The binder covers one face of a β-sheet, together with an adjoining loop, on small ribosomal subunit protein bS6 from Candidatus Cloacimonadota. This surface mixes aromatic and aliphatic side chains with charged ones, and the 91-residue minibinder meets it with helices 1 and 3. All structures and binding effects described here are computed, not measured.

Target sequence: MENKTERNAMKKFYESMIIIKPLSEEETNQTIETVKNFLTEREAEIDNVNVWGLRRLAYEIEKQADGYYVILYFTLEPNHIKALENFYRLNENIIRFNVIKKDKK

Starting binder sequence: SEEERVRALIMILRFILMNLPELIRELAKEARGPVRELVRHYRKVRRELERMVEEGKSLEELEEFKQRVIEESWRVVKRVKRAIEEVLAGQ

Predicted structure:
Amino acid sequence: MENKTERNAMKKFYESMIIIKPLSEEETNQTIETVKNFLTEREAEIDNVNVWGLRRLAYEIEKQADGYYVILYFTLEPNHIKALENFYRLNENIIRFNVIKKDKK
Amino acid sequence: SEEERVRALIMILRFILMNLPELIRELAKEARGPVRELVRHYRKVRRELERMVEEGKSLEELEEFKQRVIEESWRVVKRVKRAIEEVLAGQ
Repeated sequence: MENKTERNAMKKFYESMIIIKPLSEEETNQTIETVKNFLTEREAEIDNVNVWGLRRLAYEIEKQADGYYVILYFTLEPNHIKALENFYRLNENIIRFNVIKKDKK
Repeated sequence: SEEERVRALIMILRFILMNLPELIRELAKEARGPVRELVRHYRKVRRELERMVEEGKSLEELEEFKQRVIEESWRVVKRVKRAIEEVLAGQ
């Protein structure tokens, strides 16, 4: 049986912002759910998902002038961050992303 | 509340502005000279945003700033990309 205390001590708090192509509300929601599922499958604890909605981009990205902005707050073992970033990169509906480790407060 | 909306807009503006350094890094791989204009633009708008935050500008003022920054960024990026194309075509 794994030591849950030891595993929890390794999890860190993250803020992740993503920009989703504004194809449809349903496709946008599906993308968000796919990201949430990716995280929970890796034992992430999702604190909050803030959907800020459709916003004009600062420059054209992948032929889009607008993007659907989402901010996720979660805890996750750091060894899954590279996989998360690769998952974002491979998702055709996610045009930009970042992942920032936050101090716990 | 309006205070919550102001904080959210500031977060969005900071994220929007963070896309410019990413573009700067990408374009600099192609040609560094033309990219200097985009660096100057980014530095200017970043400083202006932080000043507006410090001064406690209103939601309306921040929305107007956002619109102006987006319009200026599109123009600057278009000029920089064109200048890069000219440099590469001369090689």

Every swap is made in the binder. Each mutant is built from and compared with the reference, the best design so far, which at first is the starting binder.

## A8G

Binder Ala8, in helix 1, rests against target Trp52. Is A8G predicted to give a stronger binder, a weaker binder, or no change?

A weaker binder. No reliable bound arrangement emerges, so there are no new contacts to read. Glycine removes a methyl group and makes a helix more flexible, which may be costly in this particular background.

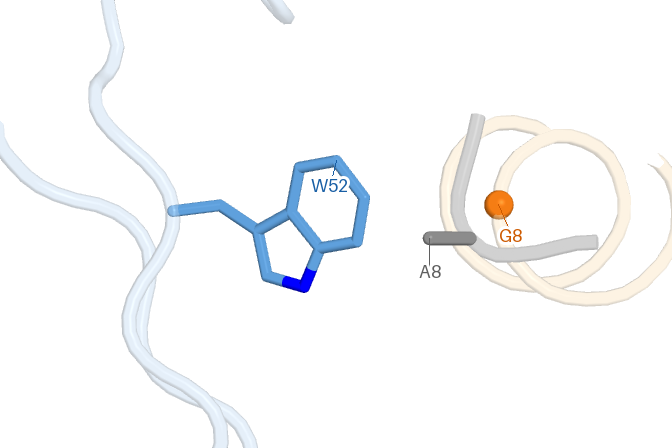
A8G beside target Trp52, with the old side chain in gray, the new residue in orange and the target in blue. Here and below, any dashes link polar atoms that lie close in one sampled model; a bond that most other predictions lack is treated as absent in the text.

## W74R

Binder Trp74, in helix 3, hydrogen-bonds to the backbone of target Leu57 and lies against target Ala58, Tyr59, Glu60 and Ala65. Does W74R improve predicted binding?

No, it is predicted to bind worse, and its placement is uncertain. Arginine can donate hydrogen bonds too, but probably cannot replace a broad, rigid ring against this loop.

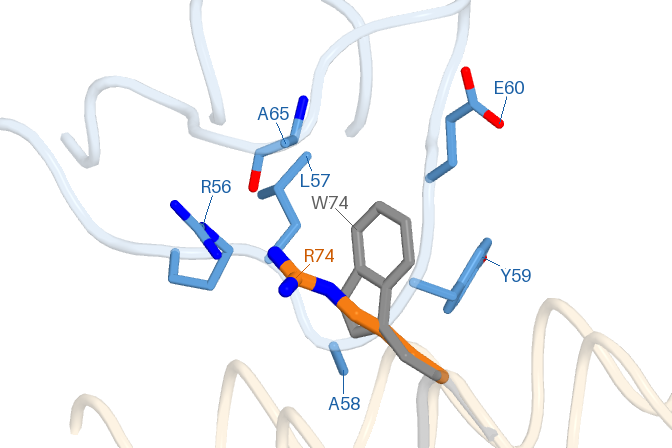
W74R, overlaid on the earlier pose, with target Arg56 through Glu60 and Ala65.

## A8T/L23N

In helix 1, binder Ala8 touches target Trp52, and binder Leu23 touches target Tyr59. True or false: A8T/L23N is predicted to bind less tightly than the reference.

True, and the mutant cannot be positioned with confidence. Threonine is a poorer helix former than alanine, and asparagine makes a hydrophobic contact polar; either or both could be responsible.

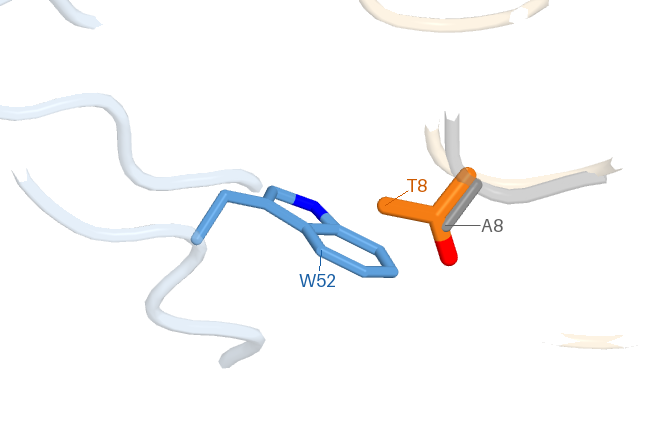
A8T, overlaid on the earlier pose, beside target Trp52.

## L20Y

Binder Leu20, in helix 1, also leans on target Tyr59. Where does the prediction put L20Y: stronger, weaker or unchanged?

Weaker, with no dependable picture of the complex. A larger, stiffer ring may not fit where leucine does.

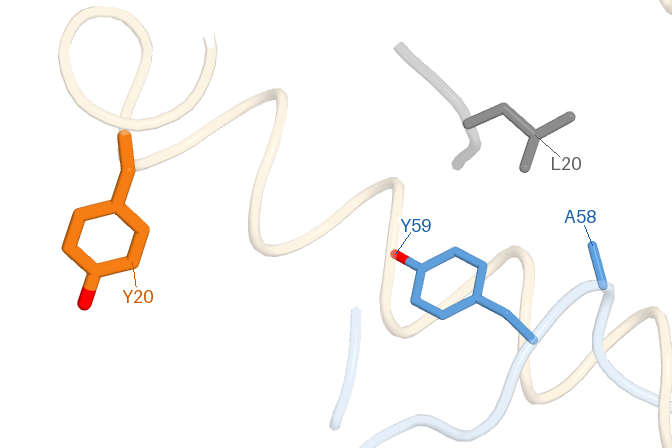
L20Y, overlaid on the earlier pose, with target Ala58 and Tyr59.

## M18E

Binder Met18, in helix 1, has no consistent contact with the target. Is M18E expected to bind better?

No, modelled binding is worse, and the bound position is unresolved. The starting contacts do not explain this, though a charge near the interface could be costly to shield from water.

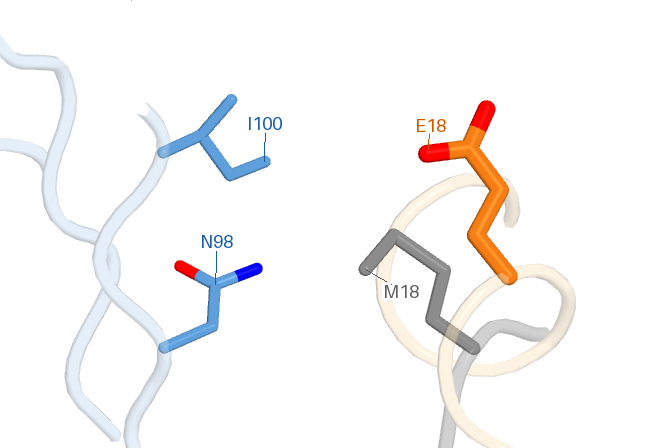
M18E, overlaid on the earlier pose, with target Asn98 and Ile100.

## L20K/I70V

Binder Leu20 meets target Tyr59, while binder Ile70, in helix 3, meets target Arg56. True or false: L20K/I70V lowers predicted affinity.

True, and no trustworthy complex is found. Lysine puts a charge at a hydrophobic contact and valine shortens a packing side chain, but their effects cannot be separated here.

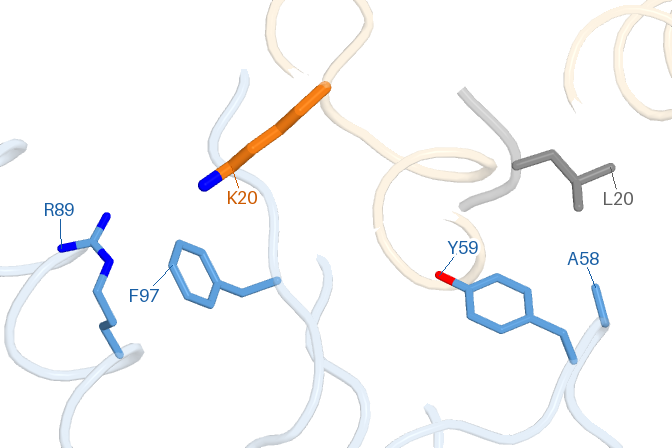
L20K, overlaid on the earlier pose, with target Ala58, Tyr59, Arg89 and Phe97.

## S73I

Binder Ser73, in helix 3, sits against target Ala58. Should S73I be sorted as a predicted gain, a loss, or no change?

A loss, and how the mutant would sit is unclear. The helix may approach the target loop too closely to admit a bulky, branched side chain. The starting binder is still the reference.

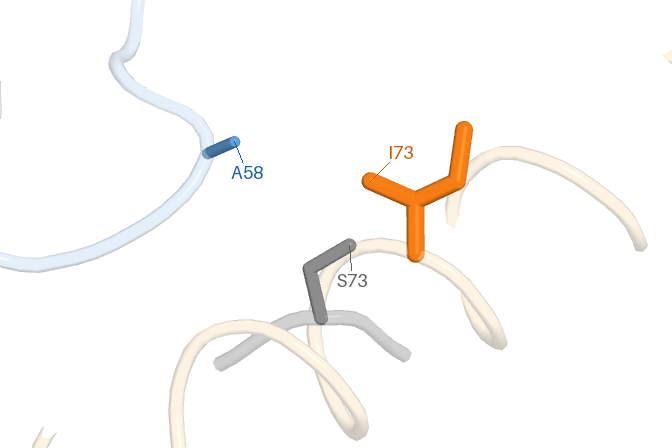
S73I, overlaid on the earlier pose, beside target Ala58.

## K66R

Binder Lys66, in helix 3, holds its positive charge near that of target Arg55. Does K66R raise computed affinity?

Yes, by a large margin, and this mutant becomes the reference. Arg66 itself has no lasting target contact. Elsewhere, binder Met18 gains target Asn98 and binder Ile70 gains target Leu57 and Ala58, while binder Ile16 loses target Tyr69.

Because arginine is also positive, this is no simple removal of charge. Its different shape or slightly greater helix preference may let the binder settle better, but the contacts leave the cause open.

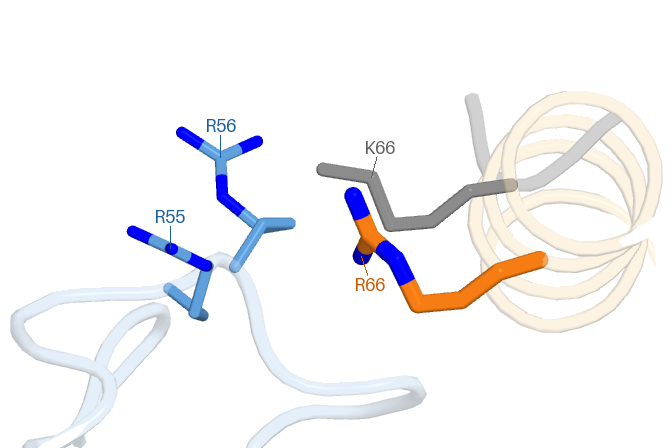
K66R with target Arg55 and Arg56.

## R5I/K81H

Binder Arg5, in helix 1, grazes target Trp52, and binder Lys81, in helix 3, just reaches target Glu60. True or false: R5I/K81H is modelled as binding less tightly than the reference.

True, and by a wide margin. Ile5 has no regular target partner, His81 still only brushes target Glu60, and the binder shifts position. The lost positive charges might have helped orient it, but such faint contacts explain little, and neither swap can be singled out.

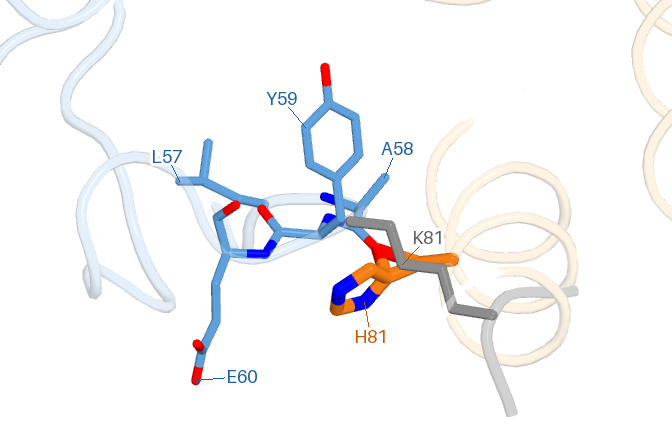
K81H with target Leu57 through Glu60, the old binder overlaid on the new pose.

## A8S

Binder Ala8 still rests on target Trp52. Is A8S predicted to be stronger, weaker or no different?

Much weaker. Ser8 trades that contact for a hydrogen bond to target Asn50, and binder Ile16 loses target Ala58. The new bond may not repay the lost packing and the cost of taking a hydroxyl out of water.

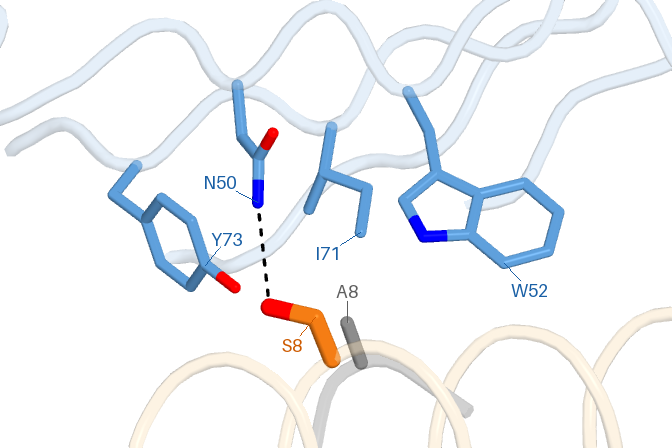
A8S among target Asn50, Trp52, Ile71 and Tyr73.

## F15Y

Binder Phe15, in helix 1, lies on the sheet across target Met17, Ile19, Arg96, Phe97 and Asn98. Does F15Y improve modelled binding?

No, it is predicted to bind far worse. Tyr15 keeps those neighbours and adds a hydrogen bond to the backbone of target Phe97, while binder Ile12 loses target Met17. Burying the hydroxyl and making room for it probably cost more than the bond returns.

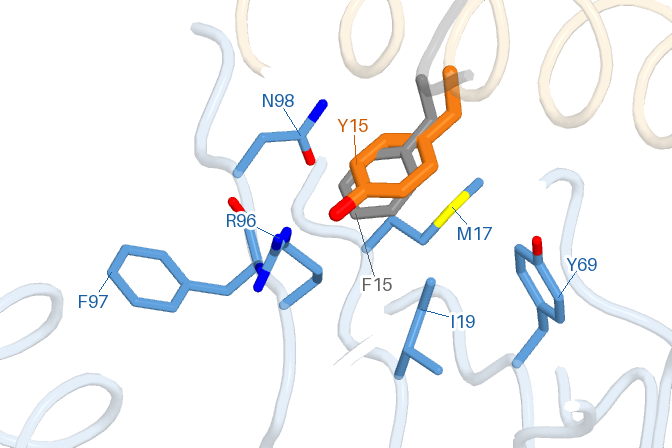
F15Y among target Met17, Ile19, Tyr69, Arg96, Phe97 and Asn98.

## M11W

Binder Met11, in helix 1, contacts target Glu15, Ser16, Met17 and Ile71. True or false: M11W weakens predicted binding.

True. Trp11 retains those partners and also reaches target Asn98 and Ile100, so the contacts alone do not account for the decline. Flexible methionine may follow the sheet's contours more comfortably than a rigid indole.

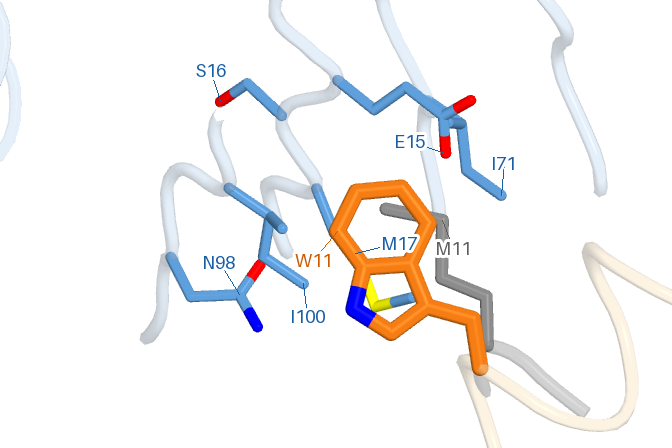
M11W with target Glu15, Ser16, Met17, Ile71, Asn98 and Ile100.

## A8G/I70V

Binder Ala8 touches target Trp52, and binder Ile70 lies along target Arg56, Leu57 and Ala58. Which describes the prediction for A8G/I70V: stronger, weaker or unchanged?

Stronger, and both swaps join K66R in the reference. Gly8 only skims target Trp52 and Ile71, while Val70 keeps target Arg56 and Ala58 but releases Leu57. Binder Arg7 and Met11 both gain target Tyr73, and Met11 leaves target Met17.

Smaller residues may let the helices reseat against the target. Neither swap earns the credit alone: in the starting binder, A8G fares worse by itself, as does I70V paired with L20K, so context appears to matter.

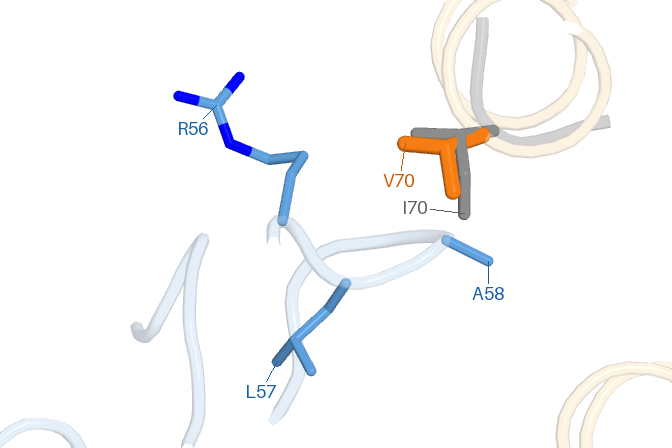
I70V with target Arg56, Leu57 and Ala58.

## N19L

Binder Asn19, in helix 1, lies against target Tyr59 and hydrogen-bonds to it through the binder backbone. Is N19L expected to bind better?

Yes, predicted binding goes up, and N19L is carried forward. Leu19 keeps both interactions and also presses against target Arg96, which now forms a salt bridge with binder Glu22. A backbone hydrogen bond can survive a change of side chain, and leucine likely suits the space between the tyrosine ring and the arginine's hydrocarbon stem.

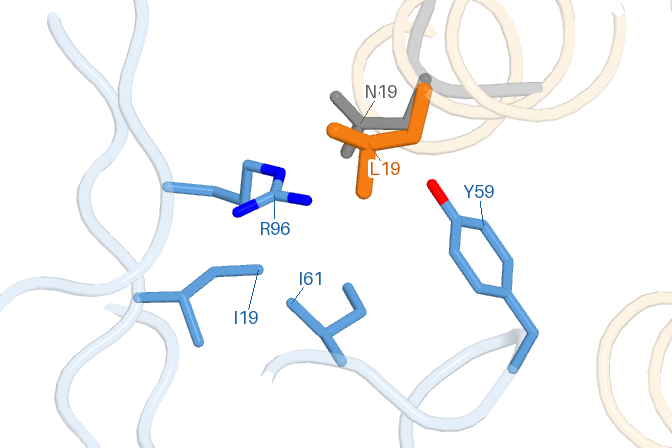
N19L among target Ile19, Tyr59, Ile61 and Arg96.

## R5Y

Binder Arg5 makes only glancing contact with target Trp52. True or false: R5Y is predicted to bind less tightly than the reference.

False; computed binding is roughly equal, and the reference stays. Tyr5 makes fuller contact with target Trp52, but at this edge of the interface the added packing may merely offset whatever arginine contributes.

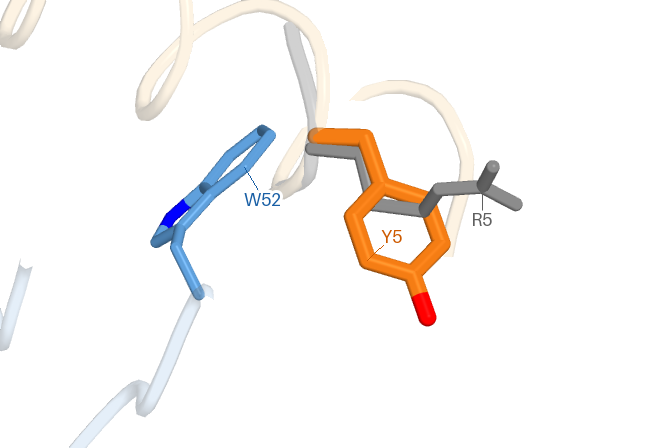
R5Y beside target Trp52.

## F15Y in a new background

With A8G/N19L/K66R/I70V in place, binder Phe15 still covers target Met17, Ile19, Arg96, Phe97 and Asn98. Does F15Y sort here as a predicted gain, a loss, or no change?

A loss. Tyr15 again keeps those neighbours and bonds to the backbone of target Phe97, but this time binder Val77 loses target Tyr59. Declines in both backgrounds suggest that the site accommodates the hydroxyl poorly.

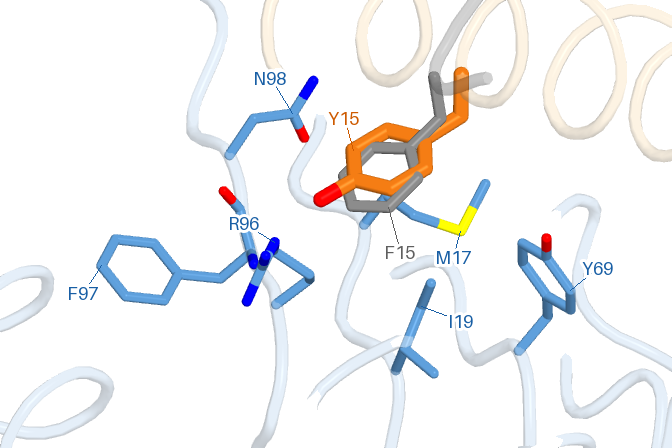
F15Y with target Met17, Ile19, Tyr69 and Arg96 through Asn98.

## L9V

Binder Leu9, in helix 1, leans on target Trp52. Does L9V improve predicted binding?

No, it stays about the same, and leucine is retained. Val9 still reaches target Trp52, which suggests that either aliphatic side chain can serve here.

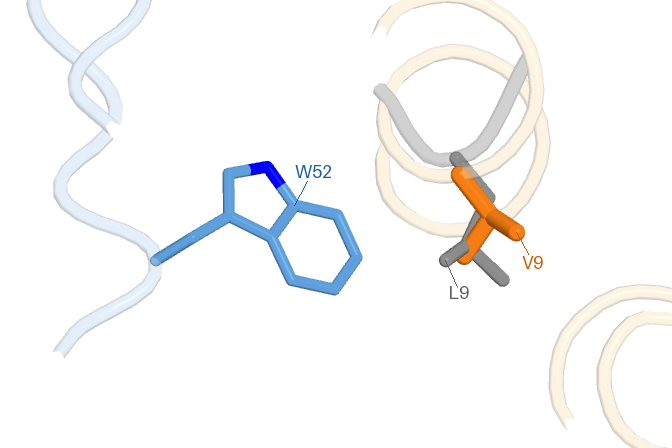
L9V beside target Trp52.

## L19E

Binder Leu19 contacts target Tyr59 and Arg96, and its backbone hydrogen-bonds to that tyrosine. True or false: L19E reduces computed affinity.

True, and sharply. Glu19 touches both target residues, hydrogen-bonding to Tyr59 and forming a salt bridge with Arg96, but binder Glu22 loses its own bridge to that arginine. The binder seems only to exchange one ion pair for another while paying to place a charge in a partly hydrophobic spot.

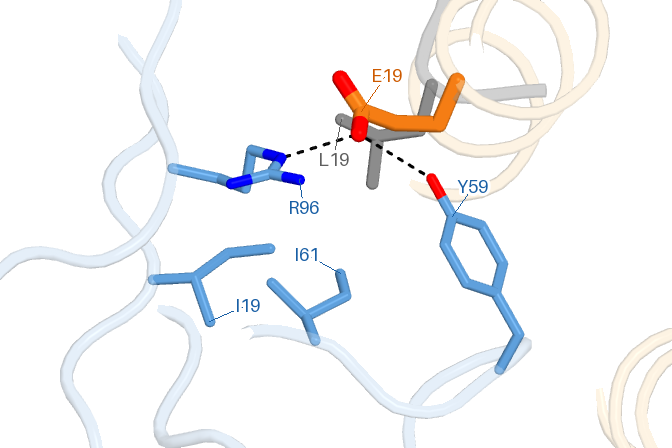
L19E among target Ile19, Tyr59, Ile61 and Arg96.

## What this target asks of a binder

The best design overall carries A8G/N19L/K66R/I70V. It is predicted to bind far better than the starting binder, and its interface is modelled with confidence.

Final binder sequence: SEEERVRGLIMILRFILMLLPELIRELAKEARGPVRELVRHYRKVRRELERMVEEGKSLEELEEFRQRVVEESWRVVKRVKRAIEEVLAGQ

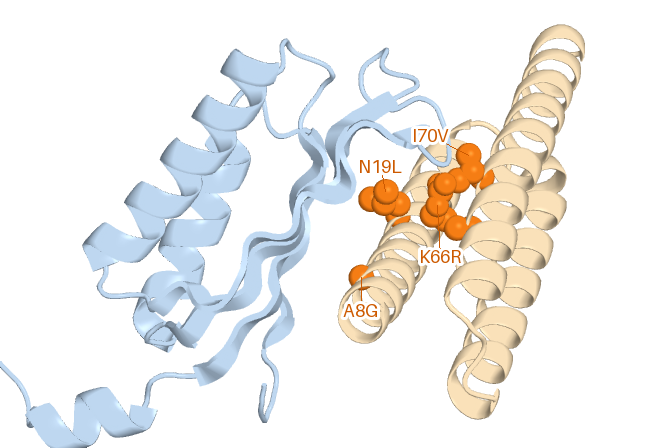
The whole final complex, with the target in pale blue, the binder in pale orange and the side chains that differ from the start as orange spheres.

Over the sheet, the predictions favor nonpolar side chains from helix 1. Binder position 15 prefers phenylalanine to tyrosine against target Met17, Ile19 and Phe97, and position 11 prefers methionine to tryptophan near target Ile71. Binder Ile12, never varied, covers target Trp52 alongside position 9, where leucine and valine do about equally well.

At the loop, the favored design surrounds target Tyr59 with binder Leu19, Leu20, Leu23, Trp74 and Val77. Leucine outperforms asparagine and glutamate at binder position 19, Trp74 supplies both a broad ring and a hydrogen bond to the target backbone, and small Ser73 fits against target Ala58. Binder Gly8 and Val70 are supported only as a pair, with Arg66 present.

Around this core, binder Arg7 and Glu22 pair with target Glu15 and Arg96, respectively. Arginine is strongly favored over lysine at binder position 66, although it too lies near target Arg55 in the final complex, so relief of repulsion is a doubtful explanation.

The predictions argue against glutamate at binder position 18 or 19, arginine at 74, extra bulk at 11, 20 or 73, and hydroxyl groups at 8 or 15. On this surface they favor well-fitted nonpolar packing over polar groups added within the interface, even when those groups find a partner.